The target is an FeS cluster biogenesis domain-containing protein from Halodesulfovibrio.

Target sequence: MFTVTKDARKSLDAHFEDRELASIRIYLAPGGCSGPNLALAMDEPNDDDTVLPADPYTFCINKELLDKTGALTVDIRYEGFVIESANPLGGGGGCSGCGGGCSS

Starting nanobody, numbered sequentially along the chain: QVQLQESGGGLVQAGGSLRLSCAASGNTDDILRMGWYRQAPGKEREFVAGIRLEDTYYADSVKGRFTISRDNAKNTVYLQMNSLKPEDTAVYYCAALLYFEPDNYWGQGTQVTVSS

In silico complex, binder last:
Amino acid sequence: MFTVTKDARKSLDAHFEDRELASIRIYLAPGGCSGPNLALAMDEPNDDDTVLPADPYTFCINKELLDKTGALTVDIRYEGFVIESANPLGGGGGCSGCGGGCSS
Amino acid sequence: QVQLQESGGGLVQAGGSLRLSCAASGNTDDILRMGWYRQAPGKEREFVAGIRLEDTYYADSVKGRFTISRDNAKNTVYLQMNSLKPEDTAVYYCAALLYFEPDNYWGQGTQVTVSS
Repeated sequence: MFTVTKDARKSLDAHFEDRELASIRIYLAPGGCSGPNLALAMDEPNDDDTVLPADPYTFCINKELLDKTGALTVDIRYEGFVIESANPLGGGGGCSGCGGGCSS
Repeated sequence: QVQLQESGGGLVQAGGSLRLSCAASGNTDDILRMGWYRQAPGKEREFVAGIRLEDTYYADSVKGRFTISRDNAKNTVYLQMNSLKPEDTAVYYCAALLYFEPDNYWGQGTQVTVSS
């Protein structure tokens, strides 16, 4: 299951209002706060990816990574986009506990 | 990429007020959110206040005393600091996060010193 929250969509809508839509990659970034966490980048899907539609947006994620995460939710906090996974990844939810109050 | 220029720091007596400004230039249309962090000597940098679209965010330690706002062009953010206390003494950094980038861009910092 793949979900993009209303708040996250609002921020994406603001960004792409006057721009050509582009594919958005979900990837595992090296974490500083509590280990690696999921992040977003602009990137085109390749043969190793699964495409996750969230009309009008298109997300992609490496197939092996998706197997590890399970269901994904793209949300947003003041700190930026937060991608929550059904399955814990190392440090468990990355910087979700670091939003607003995280020192780094 | 963006460049951030802080201004408005200085020395003020306890109970006084200062207004910080942060002007952004460069790819300002790519900014997801802007905000203020501060770092006192011997302490870790901490979040102070932020703004994303029309939403504002504050650390508990500054709620009711500090107000963040943004100009009409959305390239400059302001931090109005009222009822200042000696514990507000720190270097204040402006930060911006761009869409689809994992790391903040930081200004050089502006010193705020609150004397008793």

All structures and binding changes here were predicted by computer, and none was measured in the lab.

Round 1 changed the binder's Ile51 to Trp and Phe100 to Val, which seemed to hurt predicted binding badly. No reliable pose emerged. Ile51, in CDR2, had only grazed target Tyr78, but Phe100, in CDR3, had nestled among target Leu12, His15, Phe16, Ile24, Leu40 and Met42. Valine was probably too small for that largely hydrophobic pocket, though the bulky tryptophan may have contributed.

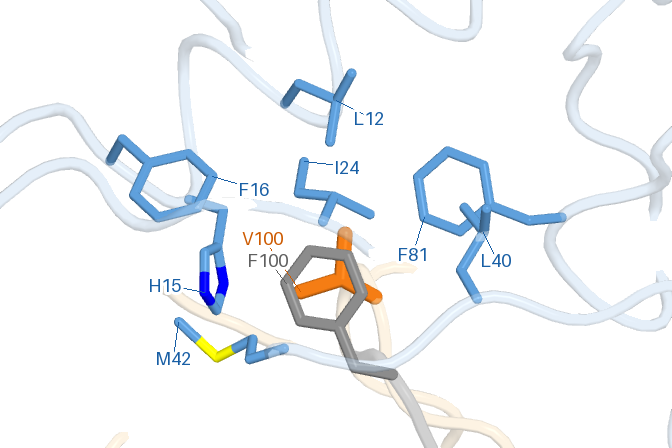
Phe100 to Val, with the old side chain gray, the new one orange, and target residues including His15, Phe16 and Leu40 blue. These views use one predicted model apiece and draw its polar contacts as dashes; the text goes by what most predictions agree on, which may be fewer bonds.

Round 2 tried Asp29 to Asn and Phe100 to Tyr, and the variant was predicted to bind worse than the starting design. In CDR1, residue 29 kept its backbone hydrogen bond to target Arg19. Tyr100 picked up target Ala41 but lost Leu12, Phe16 and Ile24, suggesting that its hydroxyl was unwelcome in the greasy part of the pocket.

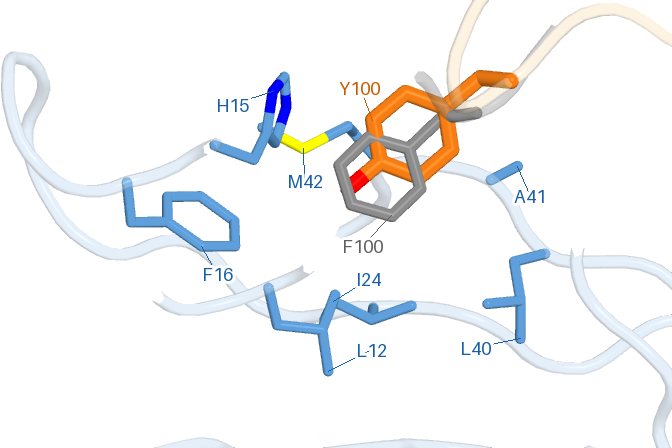
Phe100 to Tyr, among target Leu12, Phe16, Ile24 and Ala41.

Round 3 paired Ile51 to Glu with Phe100 to Tyr, and the computed effect on binding was negative. Glu51 stayed at the fringe of target Tyr78. Tyr100 now hydrogen-bonded to target His15, but again lost the same three hydrophobic partners. That pointed to the tyrosine, although it was never tested alone.

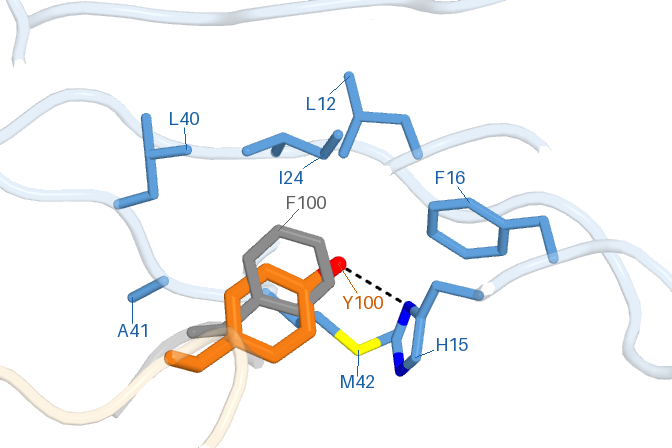
Phe100 to Tyr, beside target His15, Leu40 and Met42.

In round 4, introducing Leu53 to Ser and Tyr99 to Ile greatly loosened the starting design's predicted grip, leaving no dependable pose. Leu53, in CDR2, had rested on target Lys10 and Ser11. Tyr99, in CDR3, had lain against target Ser11, His15 and Phe81 and hydrogen-bonded to the Ser11 backbone. Either mutation could have weakened the hold on the target helix carrying Ser11.

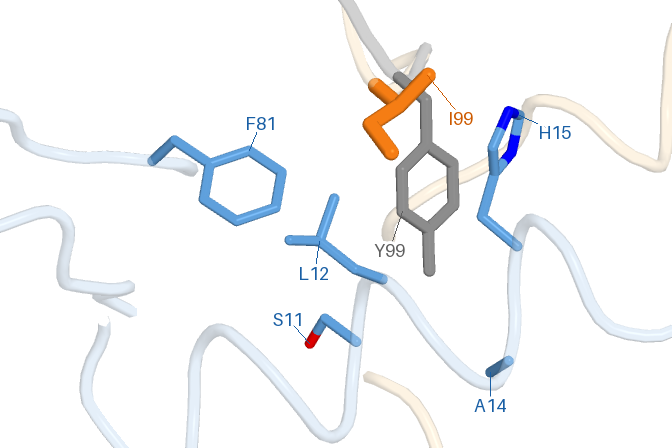
Tyr99 to Ile, near target Ser11, His15 and Phe81.

Round 5's lone mutation, Leu32 to Pro in CDR1, was predicted to reduce affinity sharply. The leucine had packed against target Ile76 and Phe81, and the variant could not be placed with confidence. Proline has less reach and constrains the backbone, so it may have both uncovered this hydrophobic patch and distorted the loop.

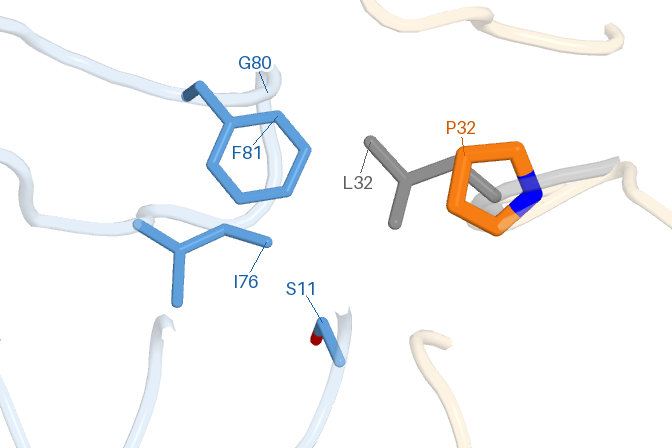
Leu32 to Pro, laid onto the earlier design's pose, with target Ile76 and Phe81.

Round 6 changed Tyr57 to Arg in CDR2, which appeared to do severe harm to modelled binding. Again there was no trustworthy pose. Tyr57 had leaned on target Tyr78, and a flexible, charged arginine was presumably a poor substitute for that contact between aromatic rings.

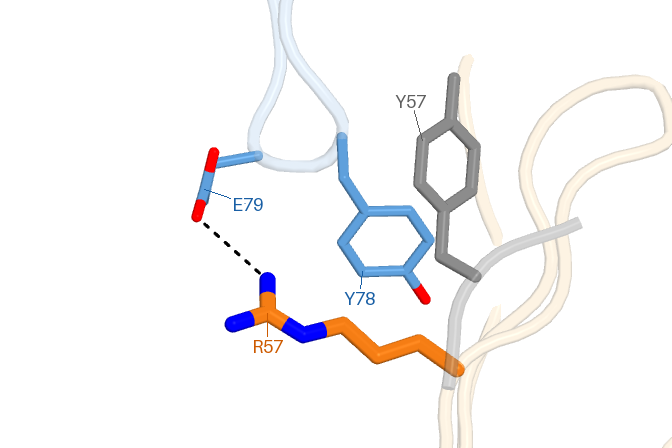
Tyr57 to Arg, next to target Tyr78 and Glu79.

Round 7 combined Gly50 to Val with Tyr57 to Phe, both in CDR2, and relative to the start it was expected to bind better. Phe57 kept the ring contact with target Tyr78, which Val50 only brushed. Nearby, binder Arg52 traded its hydrogen bond to target Ser11 for one to the Arg77 backbone, and binder Leu53 reached target Ala14. The binder's Arg33 and Met34 each gave up a contact with Tyr78. Neither mutation could be credited alone, and both were carried forward.

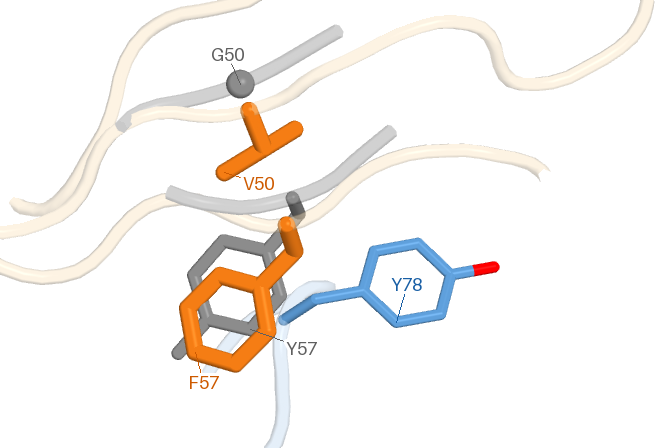
Tyr57 to Phe and Gly50 to Val, around target Tyr78.

Round 8 brought Glu54 to Asp and Pro102 to Glu, with a positive effect on predicted binding. Residue 54, in CDR2, had no lasting target contact in either form. In CDR3, Pro102 had skimmed target Tyr27 and Ala39, whereas Glu102 settled against Ala39. Closer packing or a freer loop may have helped, but the mutations were not separated. Both joined the best design so far.

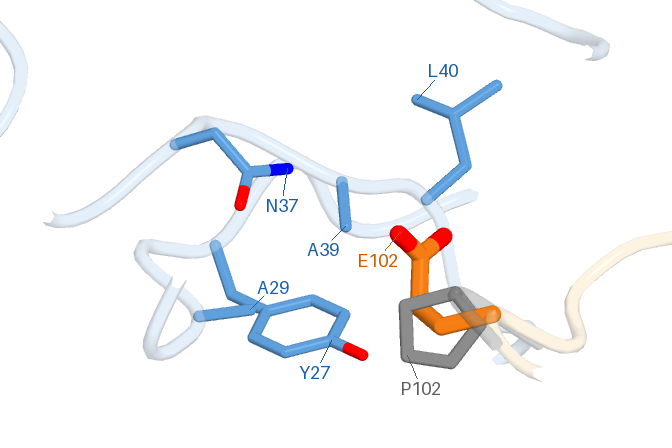
Pro102 to Glu, with target Tyr27, Asn37 and Ala39.

In round 9, grafting Tyr99 to Leu onto that design loosened its modelled grip dramatically. Leucine still touched target His15 and Phe81 and added Phe16, but the hydrogen bond to the Ser11 backbone vanished. Binder Asp29 also lost its bond to target Arg19, and binder Phe100 its contact with His15. Hydrophobic packing alone apparently could not replace tyrosine's ring and hydroxyl.

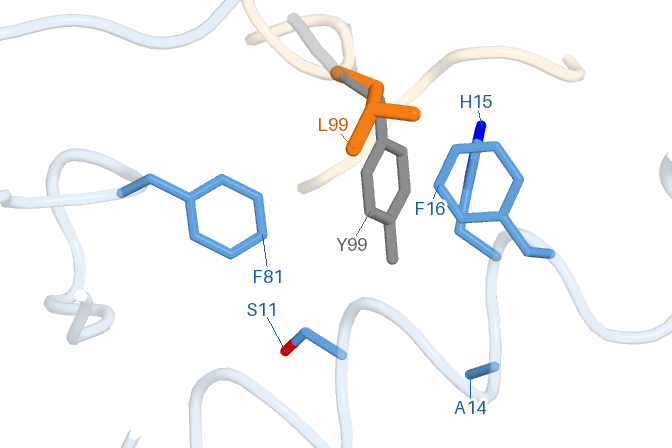
Tyr99 to Leu, facing target Ser11, His15, Phe16 and Phe81.

Round 10's mutation, Val50 to Phe, was predicted to leave affinity about level with the best design so far. The larger ring packed against target Tyr78 and Glu79, and binder Asp55 formed a salt bridge with target Lys10, but binder Arg33 lost its hydrogen bond to the Tyr78 backbone. The gains and the loss may have cancelled out. Val50 stayed.

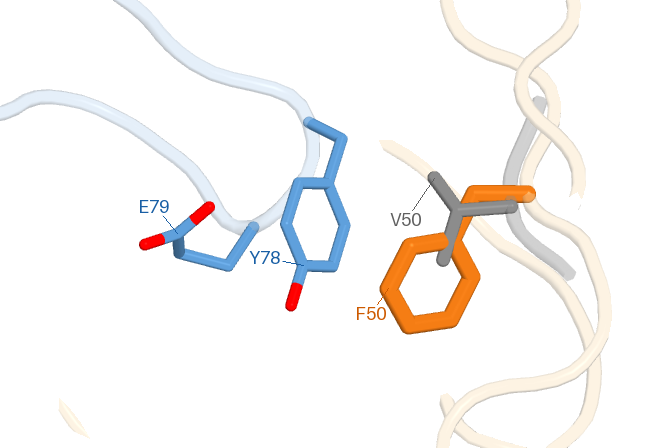
Val50 to Phe, beside target Tyr78 and Glu79.

Round 11 changed Arg33 to Asn in CDR1, which seemed to help predicted binding. Arginine had hydrogen-bonded to the backbones of target Tyr78 and Glu79 and lain against Glu79. Asparagine kept only the Tyr78 bond, while binder Val50 now packed against that tyrosine. A compact polar side chain may have allowed a closer fit, with less flexibility to give up on binding. Asn33 was kept.

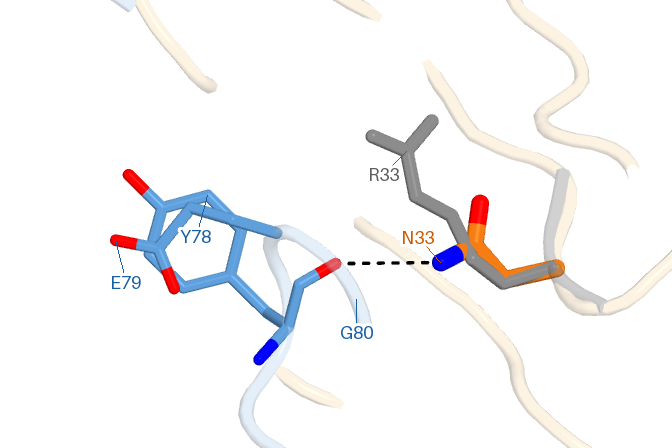
Arg33 to Asn, alongside target Tyr78, Glu79 and Gly80.

Round 12 tried Leu32 to Ile and Leu53 to Asn, and the variant was expected to bind far worse than the best design so far. Ile32 held on to target Phe81 but lost Ile76. Asn53 made no stable contact where leucine had covered target Lys10 and Ala14. A hydrogen bond from binder Glu102 to target Asn37 also disappeared. Altered branching at 32 and added polarity at 53 were both plausible causes.

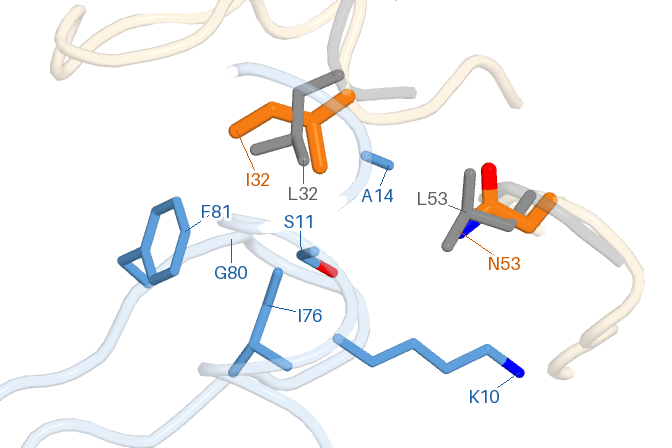
Leu32 to Ile and Leu53 to Asn, with target Lys10, Ala14, Ile76 and Phe81.

Round 13 combined Leu97 to Ile with Phe100 to Ala, and the computed effect on binding was strongly negative. No convincing pose remained. Leu97, in CDR3, had made only glancing contact with target Glu79 and Gly80, so emptying the pocket around binder Phe100 was the likelier cause, echoing round 1.

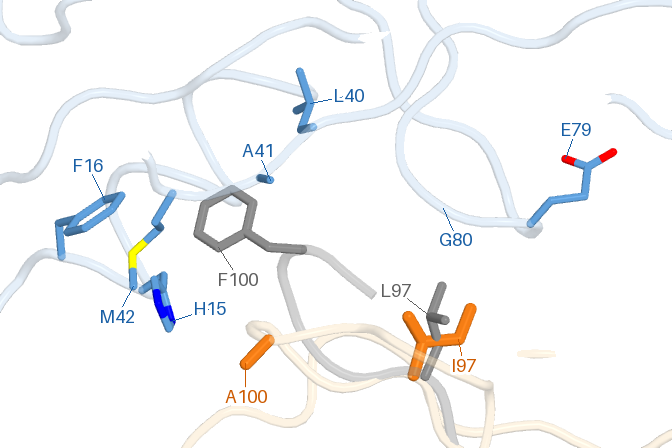
Phe100 to Ala and Leu97 to Ile, laid onto the earlier design's pose, with target Phe16, Leu40, Met42 and Glu79.

In round 14, putting Leu97 to Val into the best design so far weakened its predicted hold. Valine still grazed target Glu79 but no longer Gly80. Binder Glu102 lost its hydrogen bond to target Asn37, although binder Leu32 and Phe100 gained contacts. The slight change at 97 itself explained little, so the leucine may have helped to shape CDR3.

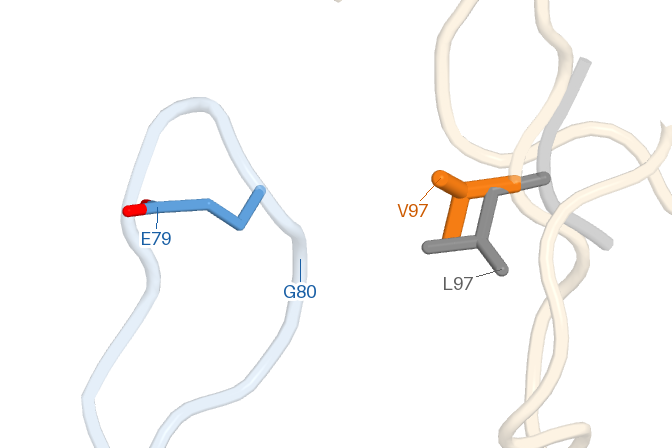
Leu97 to Val, near target Glu79 and Gly80.

Round 15's mutation, Leu32 to Asn, was predicted to cut affinity steeply. Asparagine hydrogen-bonded to target Ser11, and binder Tyr99 gained a bond there too, but residue 32 no longer packed against target Ile76 and Phe81. Together with the proline and isoleucine variants, this suggested that the patch needed both leucine's hydrophobicity and its shape.

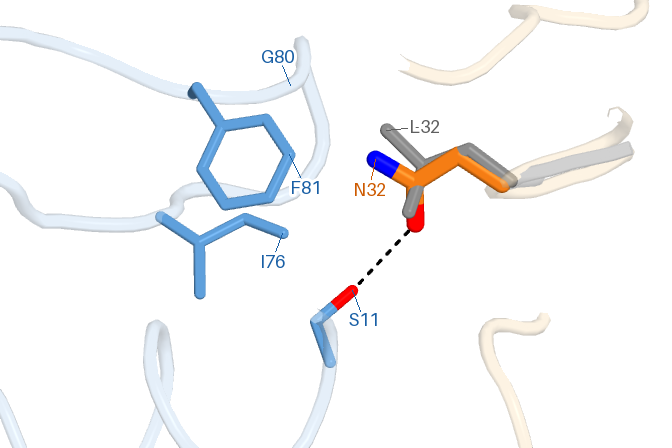
Leu32 to Asn, among target Ser11, Ile76 and Phe81.

Round 16 changed Asn33 to Ala and Leu53 to Thr, which seemed to hurt modelled binding greatly. Alanine lost the hydrogen bond to the backbone of target Tyr78, while threonine scarcely reached target Lys10 and left Ala14 uncovered. Either loss could have accounted for the drop.

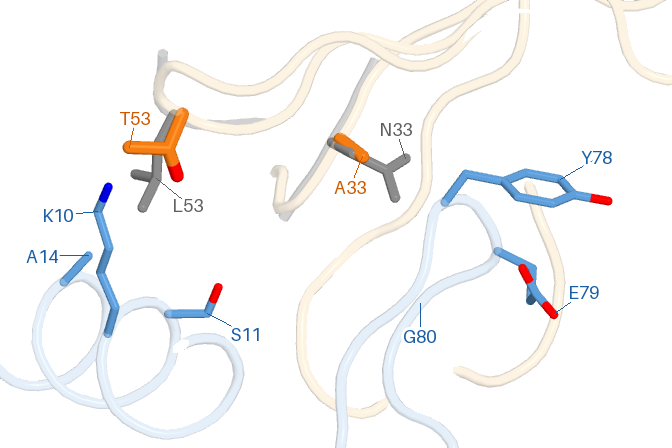
Leu53 to Thr and Asn33 to Ala, with target Lys10, Ala14 and Tyr78.

The best design overall came from round 11 and carried Arg33 to Asn, Gly50 to Val, Glu54 to Asp, Tyr57 to Phe and Pro102 to Glu. It was predicted to bind far better than the start, with a confidently modelled interface.

Final sequence: QVQLQESGGGLVQAGGSLRLSCAASGNTDDILNMGWYRQAPGKEREFVAVIRLDDTFYADSVKGRFTISRDNAKNTVYLQMNSLKPEDTAVYYCAALLYFEEDNYWGQGTQVTVSS

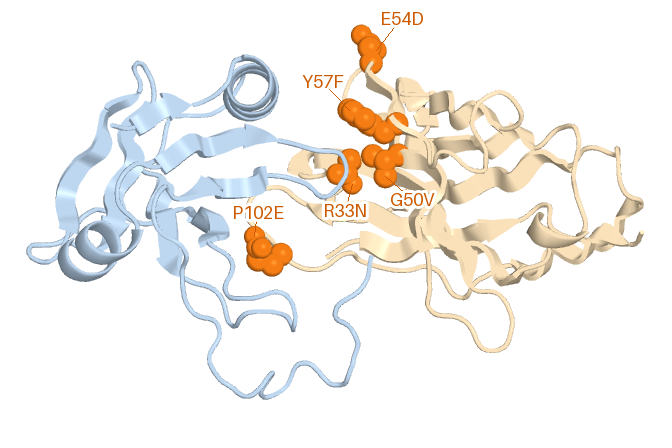
The final complex, with the target pale blue, the binder pale orange, and side chains that differ from the start as orange spheres.

For this target, the predictions favored a binder built around three anchors. Phe100 filled the pocket between the target's helix and strands, Tyr99 combined ring packing with a hydrogen bond to the Ser11 backbone, and Leu32 covered target Ile76 and Phe81. Around target Tyr78, they favored aromatic rings at binder positions 47 and 57, valine or phenylalanine at 50, and a compact hydrogen-bonding asparagine at 33. At the edges, binder Asp29 and Asp30 held target Arg19, Leu53 lay on target Lys10 and Ala14, and Glu102 met target Asn37 and Ala39.

The predictions argued against replacing binder Leu32 or Tyr99, putting arginine at 57, or shortening Leu97. Smaller or hydroxyl-bearing side chains at 100 and small polar ones at 53 also fared poorly, though always alongside another mutation. Where the target offered a hydrophobic surface, a well-fitting nonpolar side chain was favored over a new hydrogen bond.